# Nanobody design against a WGR domain-containing protein

The nanobody covers a surface where helix, strands and loops meet on a WGR domain-containing protein from Streptosporangiaceae. Hydrophobic side chains lie next to charged ones here, and the binder reaches them with CDR2 and CDR3. All structures and binding effects below are predicted by computation; none is measured experimentally.

Target sequence (possibly one domain of the protein): MVRAIGWELHYRDASANSNKVYRVIVTHRLLITNYAKYGALGQFQFQALPSLAQVRDRAVRITTEKERKGYRASRPVTEFEIALDDYSEVCDGDQGVQRHVRQRILDNLLAAAPELTHD

Starting nanobody: QVQLVESGGGLVQPGGSLRLSCAASGFTDSIHSMAWFRQAPGKEREGVSWLNLNFGIPTYVDSVKDRFTISRHNANNTVYLQMNMLKPEDTAIYYCAASKLLAGRRGVEDMDYWGQGTQVTVSS

Modelled complex:
């Protein structure tokens, strides 16, 4: 199992019919981002970086940009695990990382992270 | 609500040290960053140091780099500012601040909660 830290940001604007989420997942050498309509699998990006410090720095910069656009945390920063085989596939895979691998990674984050209360 | 209470201010000679504390209470799960700001007489409030509580990443304004260290106590929501090699120009009221933003931003307008301030005076 590979340790990961992830969070979810939510943007909702009923007047523009916009209801979307942005997820950031930090691992030792890999930044994983996911952009989706609420409830959908969406699109993933996988970016290898030289160090955990660089992964964290990039993750914070992306989160800053999204918060400027009106995204707000919908799930707290959460530690979770990624199966080693799934992690190896996303590290070594090309653009064709299989859908069920992406779904498992997302499911692990969402199972570990309760939605934040809105009050 | 979140409440922030500063302590540790005082009078110190140039070259001396002080350690400021900021204790957060209330609904602290909503806080994702904490920061120190300062305001000298006749000047605008300015940022000093910022700590992302989720990642432990400290940042500093250039004038205090290598002299000030921001940190937190793992067991509670207390943030510290260790101030070394203090100079007369560090004289100010120091304010603790906190933000609901996950990444944290550095401006006064980005902070959601403020403490009452603690006086630091550096004088011979």
């Amino acid at each position: 199992m590979v340790r990961a830290i992830g969070w979810e940001l939510h943007y909702r604007d009923a007047s523009a019919n916009s209801n979307k989420v942005y997820r950031v997942i930090v691992t030792h050498r890999l930044l994983i981002t996911n952009y989706a309509k609420y409830g959908a699998l969406g699109q993933f990006q996988f970016q290898a970086l030289p160090s955990l410090a660089q992964v964290r720095d990039r993750a914070v910069r992306i989160t800053t940009e999204k918060e400027r656009k009106g995204y707000r945390a919908s799930r707290p920063v959460t530690e979770f695990e990624i199966a080693l085989d799934d992690y190896s596939e996303v590290c070594d895979g090309d653009q064709g990382v299989q859908r069920h691998v992406r779904q498992r990674i997302l499911d692990n984050l969402l199972a570990a992270a309760p939605e934040l209360t809105h009050d | 609500q979140v409440q922030l209470v500063e302590s540790g201010g005082g009078l110190v000679q140039p070259g001396g040290s002080l350690r400021l504390s900021c204790a957060a209470s209330g609904f602290t799960d909503s806080i994702h960053s904490m920061a120190w700001f300062r305001q000298a007489p006749g000047k605008e409030r300015e940022g000093v140091s910022w700590l992302n509580l989720n990642f432990g990443i400290p940042t500093y304004v250039d004038s205090v780099k290598d002299r000030f260290t921001i940190s937190r106590h793992n067991a509670n929501n207390t943030v510290y500012l260790q101030m070394n090699m203090l100079k007369p120009e560090d004289t100010a009221i120091y304010y603790c601040a906190a933000s609901k933003l996950l990444a944290g931003r550095r401006g006064v307008e980005d902070m959601d909660y403020w403490g009452q301030g603690t006086q630091v005076t550096v004088s011979s």

Residues are numbered sequentially along each chain, not by an antibody scheme. In the starting model, binder Asn54 and Phe55 of CDR2 sit by target Val77, Trp7 and Val60. In CDR3, binder Leu101, Leu102 and Ala103 lie around target Glu67, and binder Arg105 is near the similarly charged target Arg68.

Each trial makes one mutation in the binder and is compared with the parent sequence, the best design up to that point.

## CDR3 near target Glu67

Trial 1, L101R, is disfavored by the calculation. Binder Leu101 rests against target Glu67 and Arg72, whose long side chains offer nonpolar surface as well as charge. The arginine variant cannot be placed reliably, so its contacts are unknown.

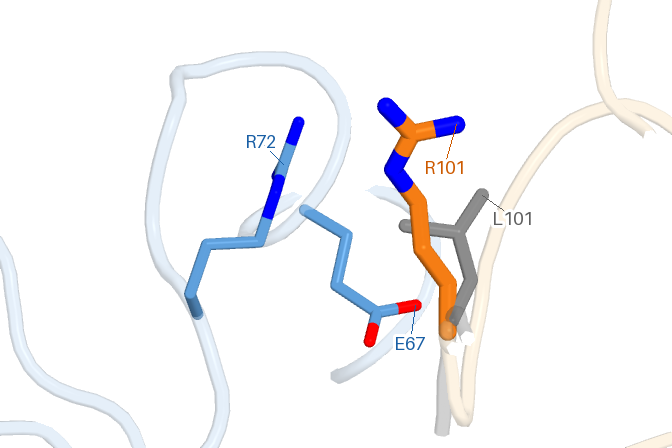
L101R laid onto the parent's pose near target Glu67 and Arg72, with the old side chain gray, the new one orange and target residues blue. Throughout, dashed lines are the polar contacts of just the one model drawn; only those that persist from model to model count as bonds in the text.

In trial 2, G104R ranks worse. Binder Gly104 only grazes target Thr64 and Glu67. Arginine adds bulk and charge and restricts the backbone, but the model is too uncertain to show which matters.

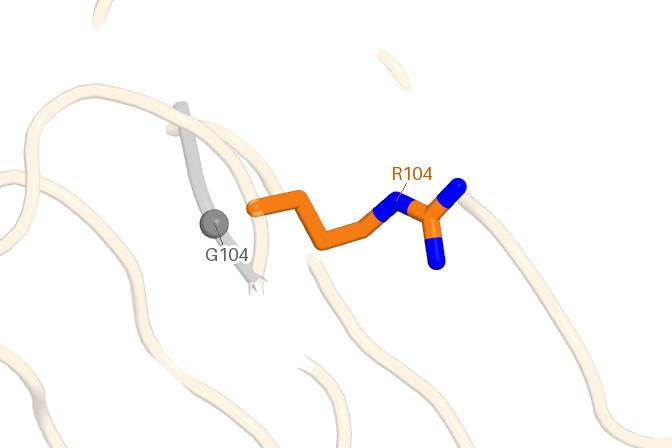
G104R, with no target residue near enough to be drawn.

With L101K in trial 3, predicted affinity decreases. No dependable binding mode emerges to replace the leucine's contacts with target Glu67 and Arg72. As with arginine, a positive charge may be unwelcome so close to Arg72.

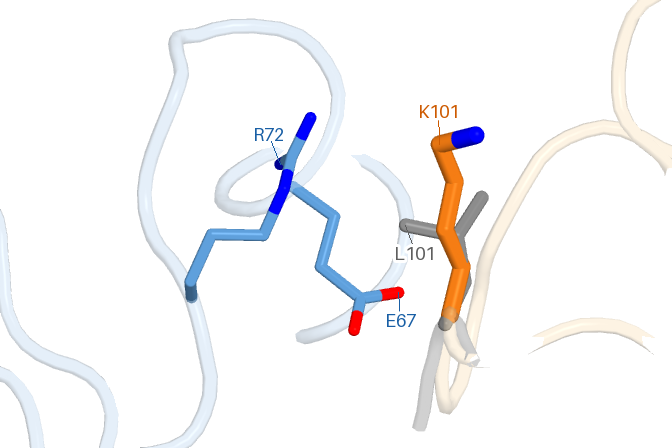
L101K laid onto the parent's pose, with target Glu67 and Arg72.

## The patch around target Trp7

Trial 4 makes F55Y, which is inferior by the score. Binder Phe55 lies against target Trp7 and Val60, whereas the tyrosine variant has no trustworthy placement. The added hydroxyl may be costly to bury among nonpolar groups.

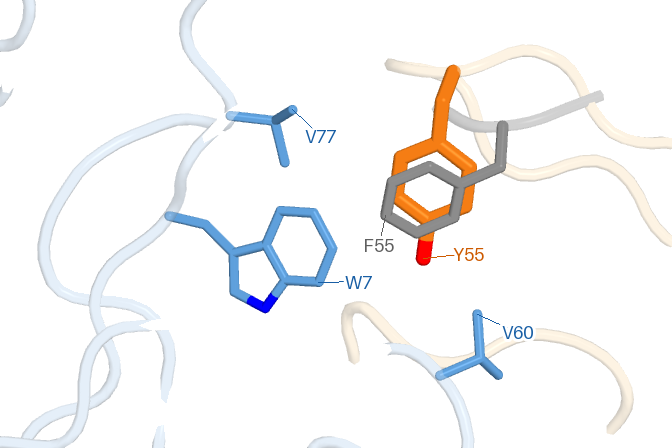
F55Y with target Trp7, Val60 and Val77.

L102M, in trial 5, is predicted to be damaging. Binder Leu102 touches target Trp7, Leu9 and Ala73 while its backbone hydrogen-bonds to Glu67. With methionine the complex is uncertain. Both residues are hydrophobic, so leucine's branched, less flexible shape may be what suits this spot.

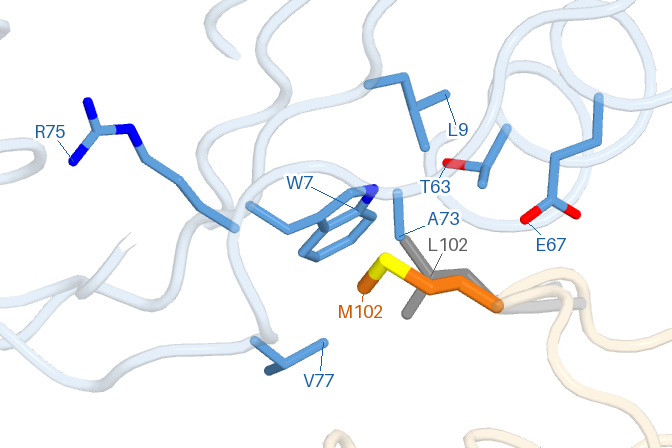
L102M with nearby target residues, including Trp7, Leu9, Glu67 and Ala73.

## CDR3 along the target helix

In trial 6, A103G is strongly favored by the calculation and becomes the parent sequence. Glycine gives up alanine's contacts with target Thr63 and Thr64 but keeps the backbone hydrogen bond to Glu67. Elsewhere, binder Phe55 gains contact with target Ile5 and Arg56, while binder Leu102 leaves target Leu9. Removing the methyl group probably lets the loop settle against the helix in a way that also seats CDR2 better.

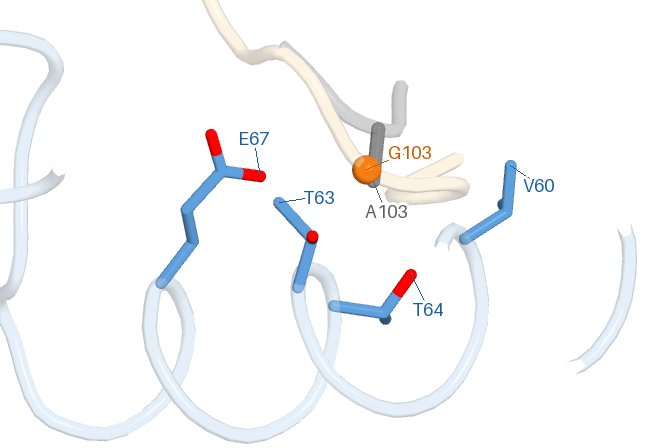
A103G with target Val60, Thr63, Thr64 and Glu67.

Trial 7 tests G104R on this new background, and predicted affinity decreases. The backbone of binder Gly104 now hydrogen-bonds to target Thr64. Arginine keeps that bond, touches target Val60 and forms a salt bridge with Asp57, but it also approaches the positive Arg61. Repulsion or the loss of glycine's flexibility may outweigh the new contacts.

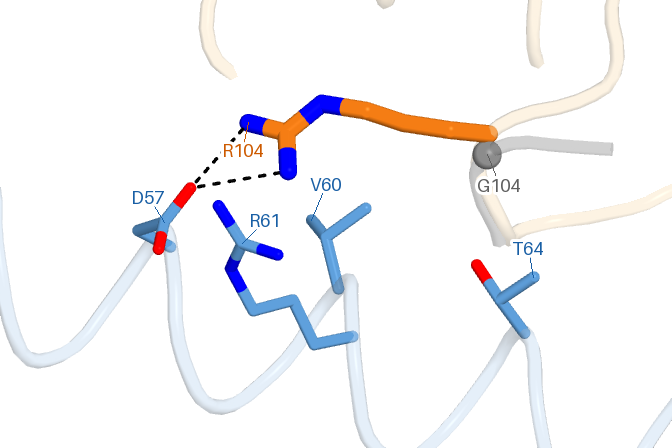
G104R with target Asp57, Val60, Arg61 and Thr64.

L101R returns in trial 8 and ranks worse than the parent sequence. Like leucine, the arginine lies against target Glu67 and Arg72, but it brings a like charge close to the latter. Binder Arg106 gains a salt bridge to target Glu67, and binder Arg105 is no longer near target Arg68, yet these changes do not compensate. Repulsion from Arg72 would fit every positive substitution tried here.

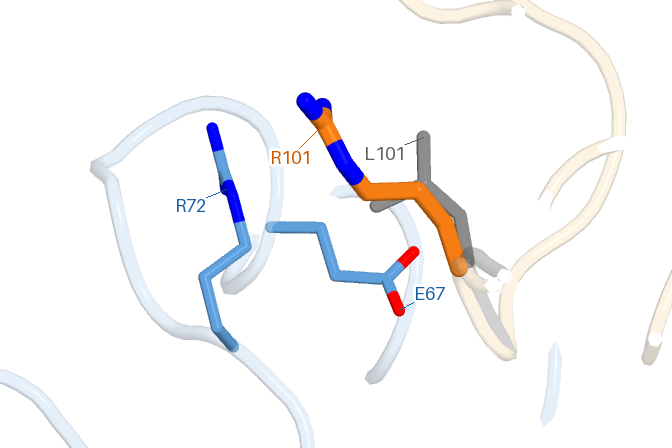
L101R with target Glu67 and Arg72.

Trial 9, G103S, is far inferior by the score. Serine retains the backbone bond to target Glu67, adds another hydrogen bond to it and touches Thr64. Binder Leu102 picks up target Thr63, but binder Phe55 loses target Ile5, a contact that arrived with Gly103. Even a small side chain seems to shift the binder's seating.

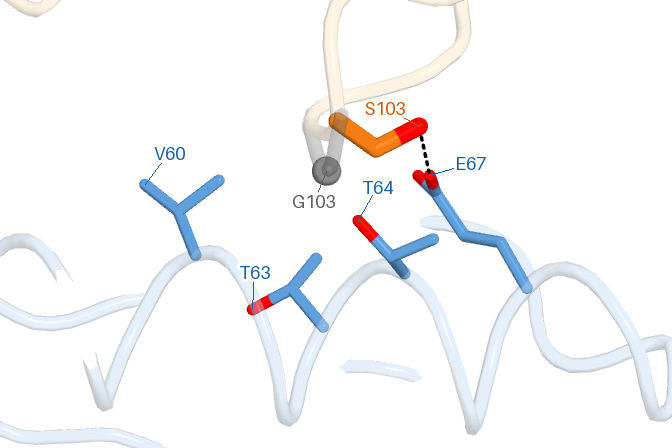
G103S with target Val60, Thr63, Thr64 and Glu67.

## CDR2 against the target strands

The N54Y mutation of trial 10 is predicted to be advantageous, and the parent sequence now carries it along with A103G. Binder Asn54 touches only target Val77, whereas tyrosine keeps that contact and also reaches Trp7. Its broad ring probably covers more of the nonpolar patch than a short amide can.

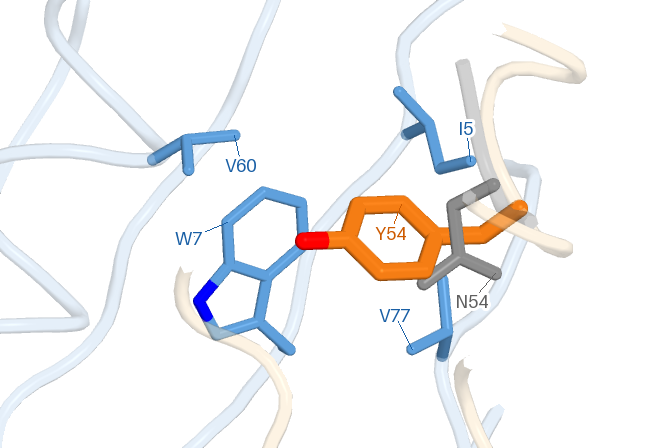
N54Y with target Ile5, Trp7, Val60 and Val77.

In trial 11, F55L is disfavored by the calculation. Binder Phe55 at this stage nestles among target Ile5, Trp7, Val26, Arg56 and Val60. Leucine loses both valines, and the hydrogen bond from binder Tyr113 to target Asp119 also disappears. The smaller side chain seems to underfill the site.

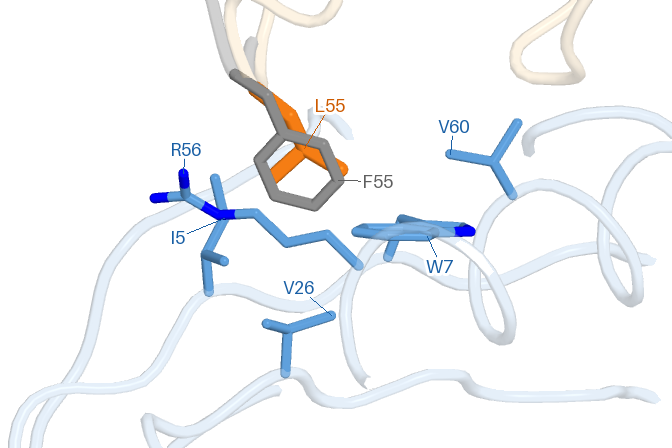
F55L with target Ile5, Trp7, Val26, Arg56 and Val60.

## Binder position 103 and the helix face

Trial 12 introduces G103F, and predicted affinity decreases sharply. The parent's backbone bond to target Glu67 cannot be assessed in the variant, whose position on the target is unresolved. A phenyl ring is probably too large where even alanine and serine are disfavored.

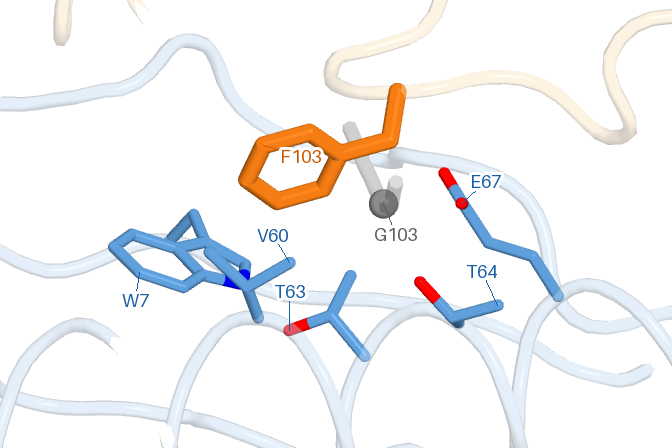
G103F with target Trp7, Val60, Thr63, Thr64 and Glu67.

G103Y, in trial 13, ranks much worse. Tyrosine keeps the backbone bond to target Glu67 and meets Val60 and Thr63, which binder Leu102 now also touches. The backbone bond of binder Gly104 switches from target Thr64 to Glu67. In CDR2, binder Tyr54 loses target Trp7 and binder Phe55 loses target Val26, suggesting that the ring is accommodated at the neighboring loop's expense.

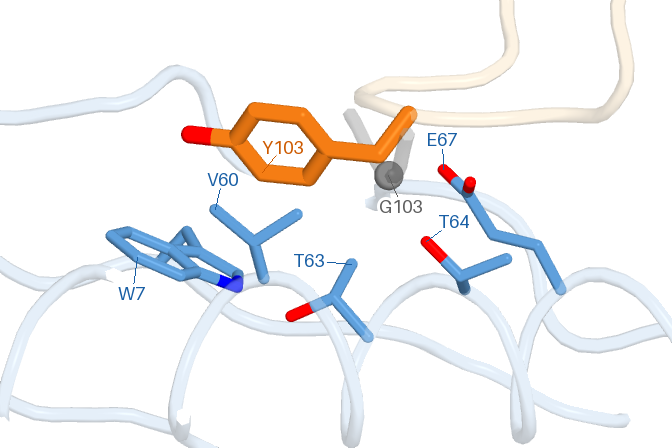
G103Y with target Trp7, Val60, Thr63, Thr64 and Glu67.

For trial 14 the mutation is G103T, which is predicted to be highly damaging. Glycine meets target Glu67 through its backbone alone, and the threonine variant yields no reliable arrangement. Small or large, polar or nonpolar, every side chain tried here fares far worse than glycine, which points to limited space or a backbone shape that glycine adopts most easily.

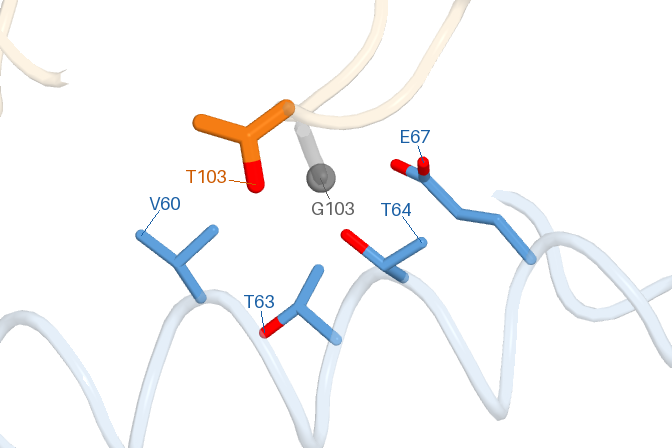
G103T with target Val60, Thr63, Thr64 and Glu67.

## Target Asp119 and the Phe55 site

In trial 15, K100F is strongly disfavored by the calculation. Binder Lys100 forms a salt bridge with target Asp119, while phenylalanine finds no lasting partner. Binder Tyr113 also loses its hydrogen bond to Asp119, and binder Leu102 trades target Ala73 for Thr63. The charge pair probably helps anchor this part of CDR3.

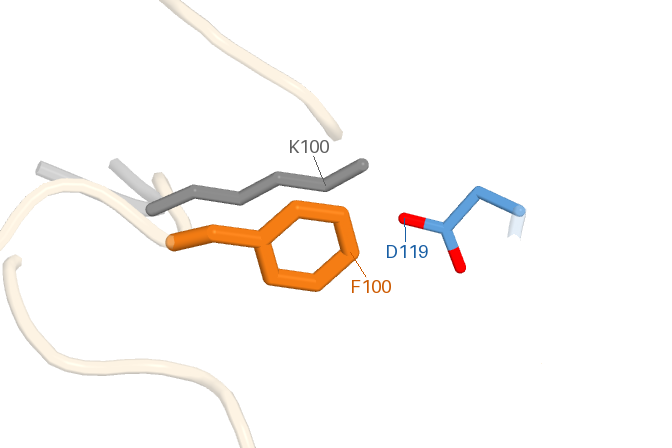
K100F with target Asp119.

Trial 16, F55K, is far inferior by the score. The ring of binder Phe55 contacts target Ile5, Trp7, Val26, Arg56 and Val60, but the lysine variant has no credible placement. Putting a positive charge in a mostly nonpolar site beside Arg56 is a likely cause.

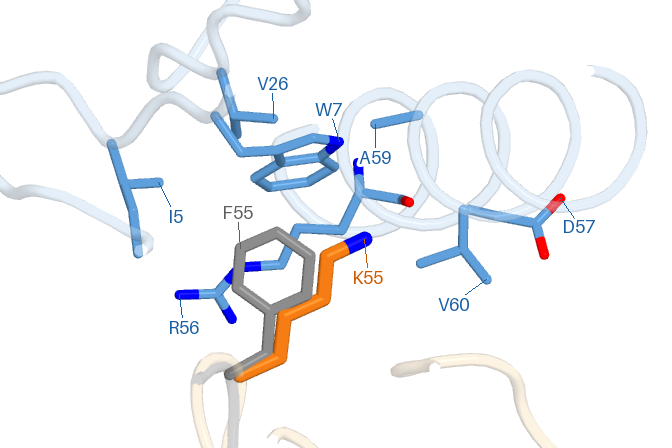
F55K laid onto the parent's pose, with target residues including Ile5, Trp7, Val26, Arg56 and Val60.

## What the target wants from a binder

The best design carries A103G and N54Y. It ranks far better than the start, and its interface is modelled with confidence.

Final nanobody: QVQLVESGGGLVQPGGSLRLSCAASGFTDSIHSMAWFRQAPGKEREGVSWLNLYFGIPTYVDSVKDRFTISRHNANNTVYLQMNMLKPEDTAIYYCAASKLLGGRRGVEDMDYWGQGTQVTVSS

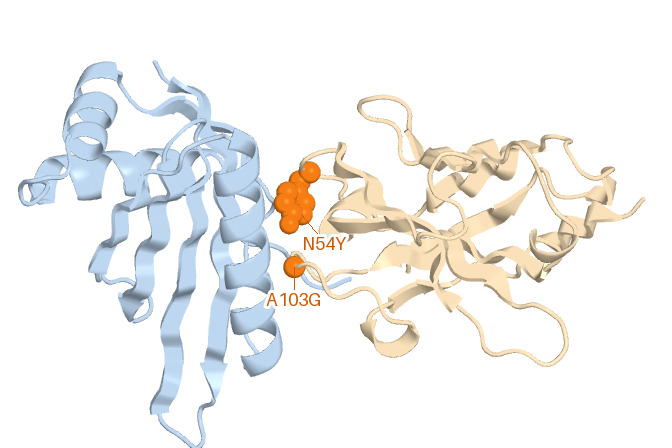
The whole final complex, with the target pale blue, the binder pale orange and side chains that differ from the start as orange spheres.

The predictions favor aromatic cover from CDR2 over the target's Trp7 patch: tyrosine at binder position 54, reaching Trp7 and Val77, and phenylalanine at 55, among Ile5, Trp7, Val26, Arg56 and Val60. Position 55 appears to need a full-sized, nonpolar ring, since tyrosine, leucine and lysine all rank worse.

In CDR3, they favor glycine at 103 and 104, with backbone hydrogen bonds to target Glu67 and Thr64, respectively. Leucine is preferred at 101, against target Glu67 and Arg72, and at 102, against Trp7 and Ala73. Binder Lys100 supplies a positive partner for target Asp119, which also hydrogen-bonds to binder Tyr113.

The calculations argue against any side chain at binder position 103, positive charge at 55, 101 or 104, methionine at 102, and trading the Lys100 salt bridge for hydrophobic bulk. On this surface, an extra hydrogen bond or salt bridge does not ensure higher predicted affinity, and the fit of both loops together appears to matter more.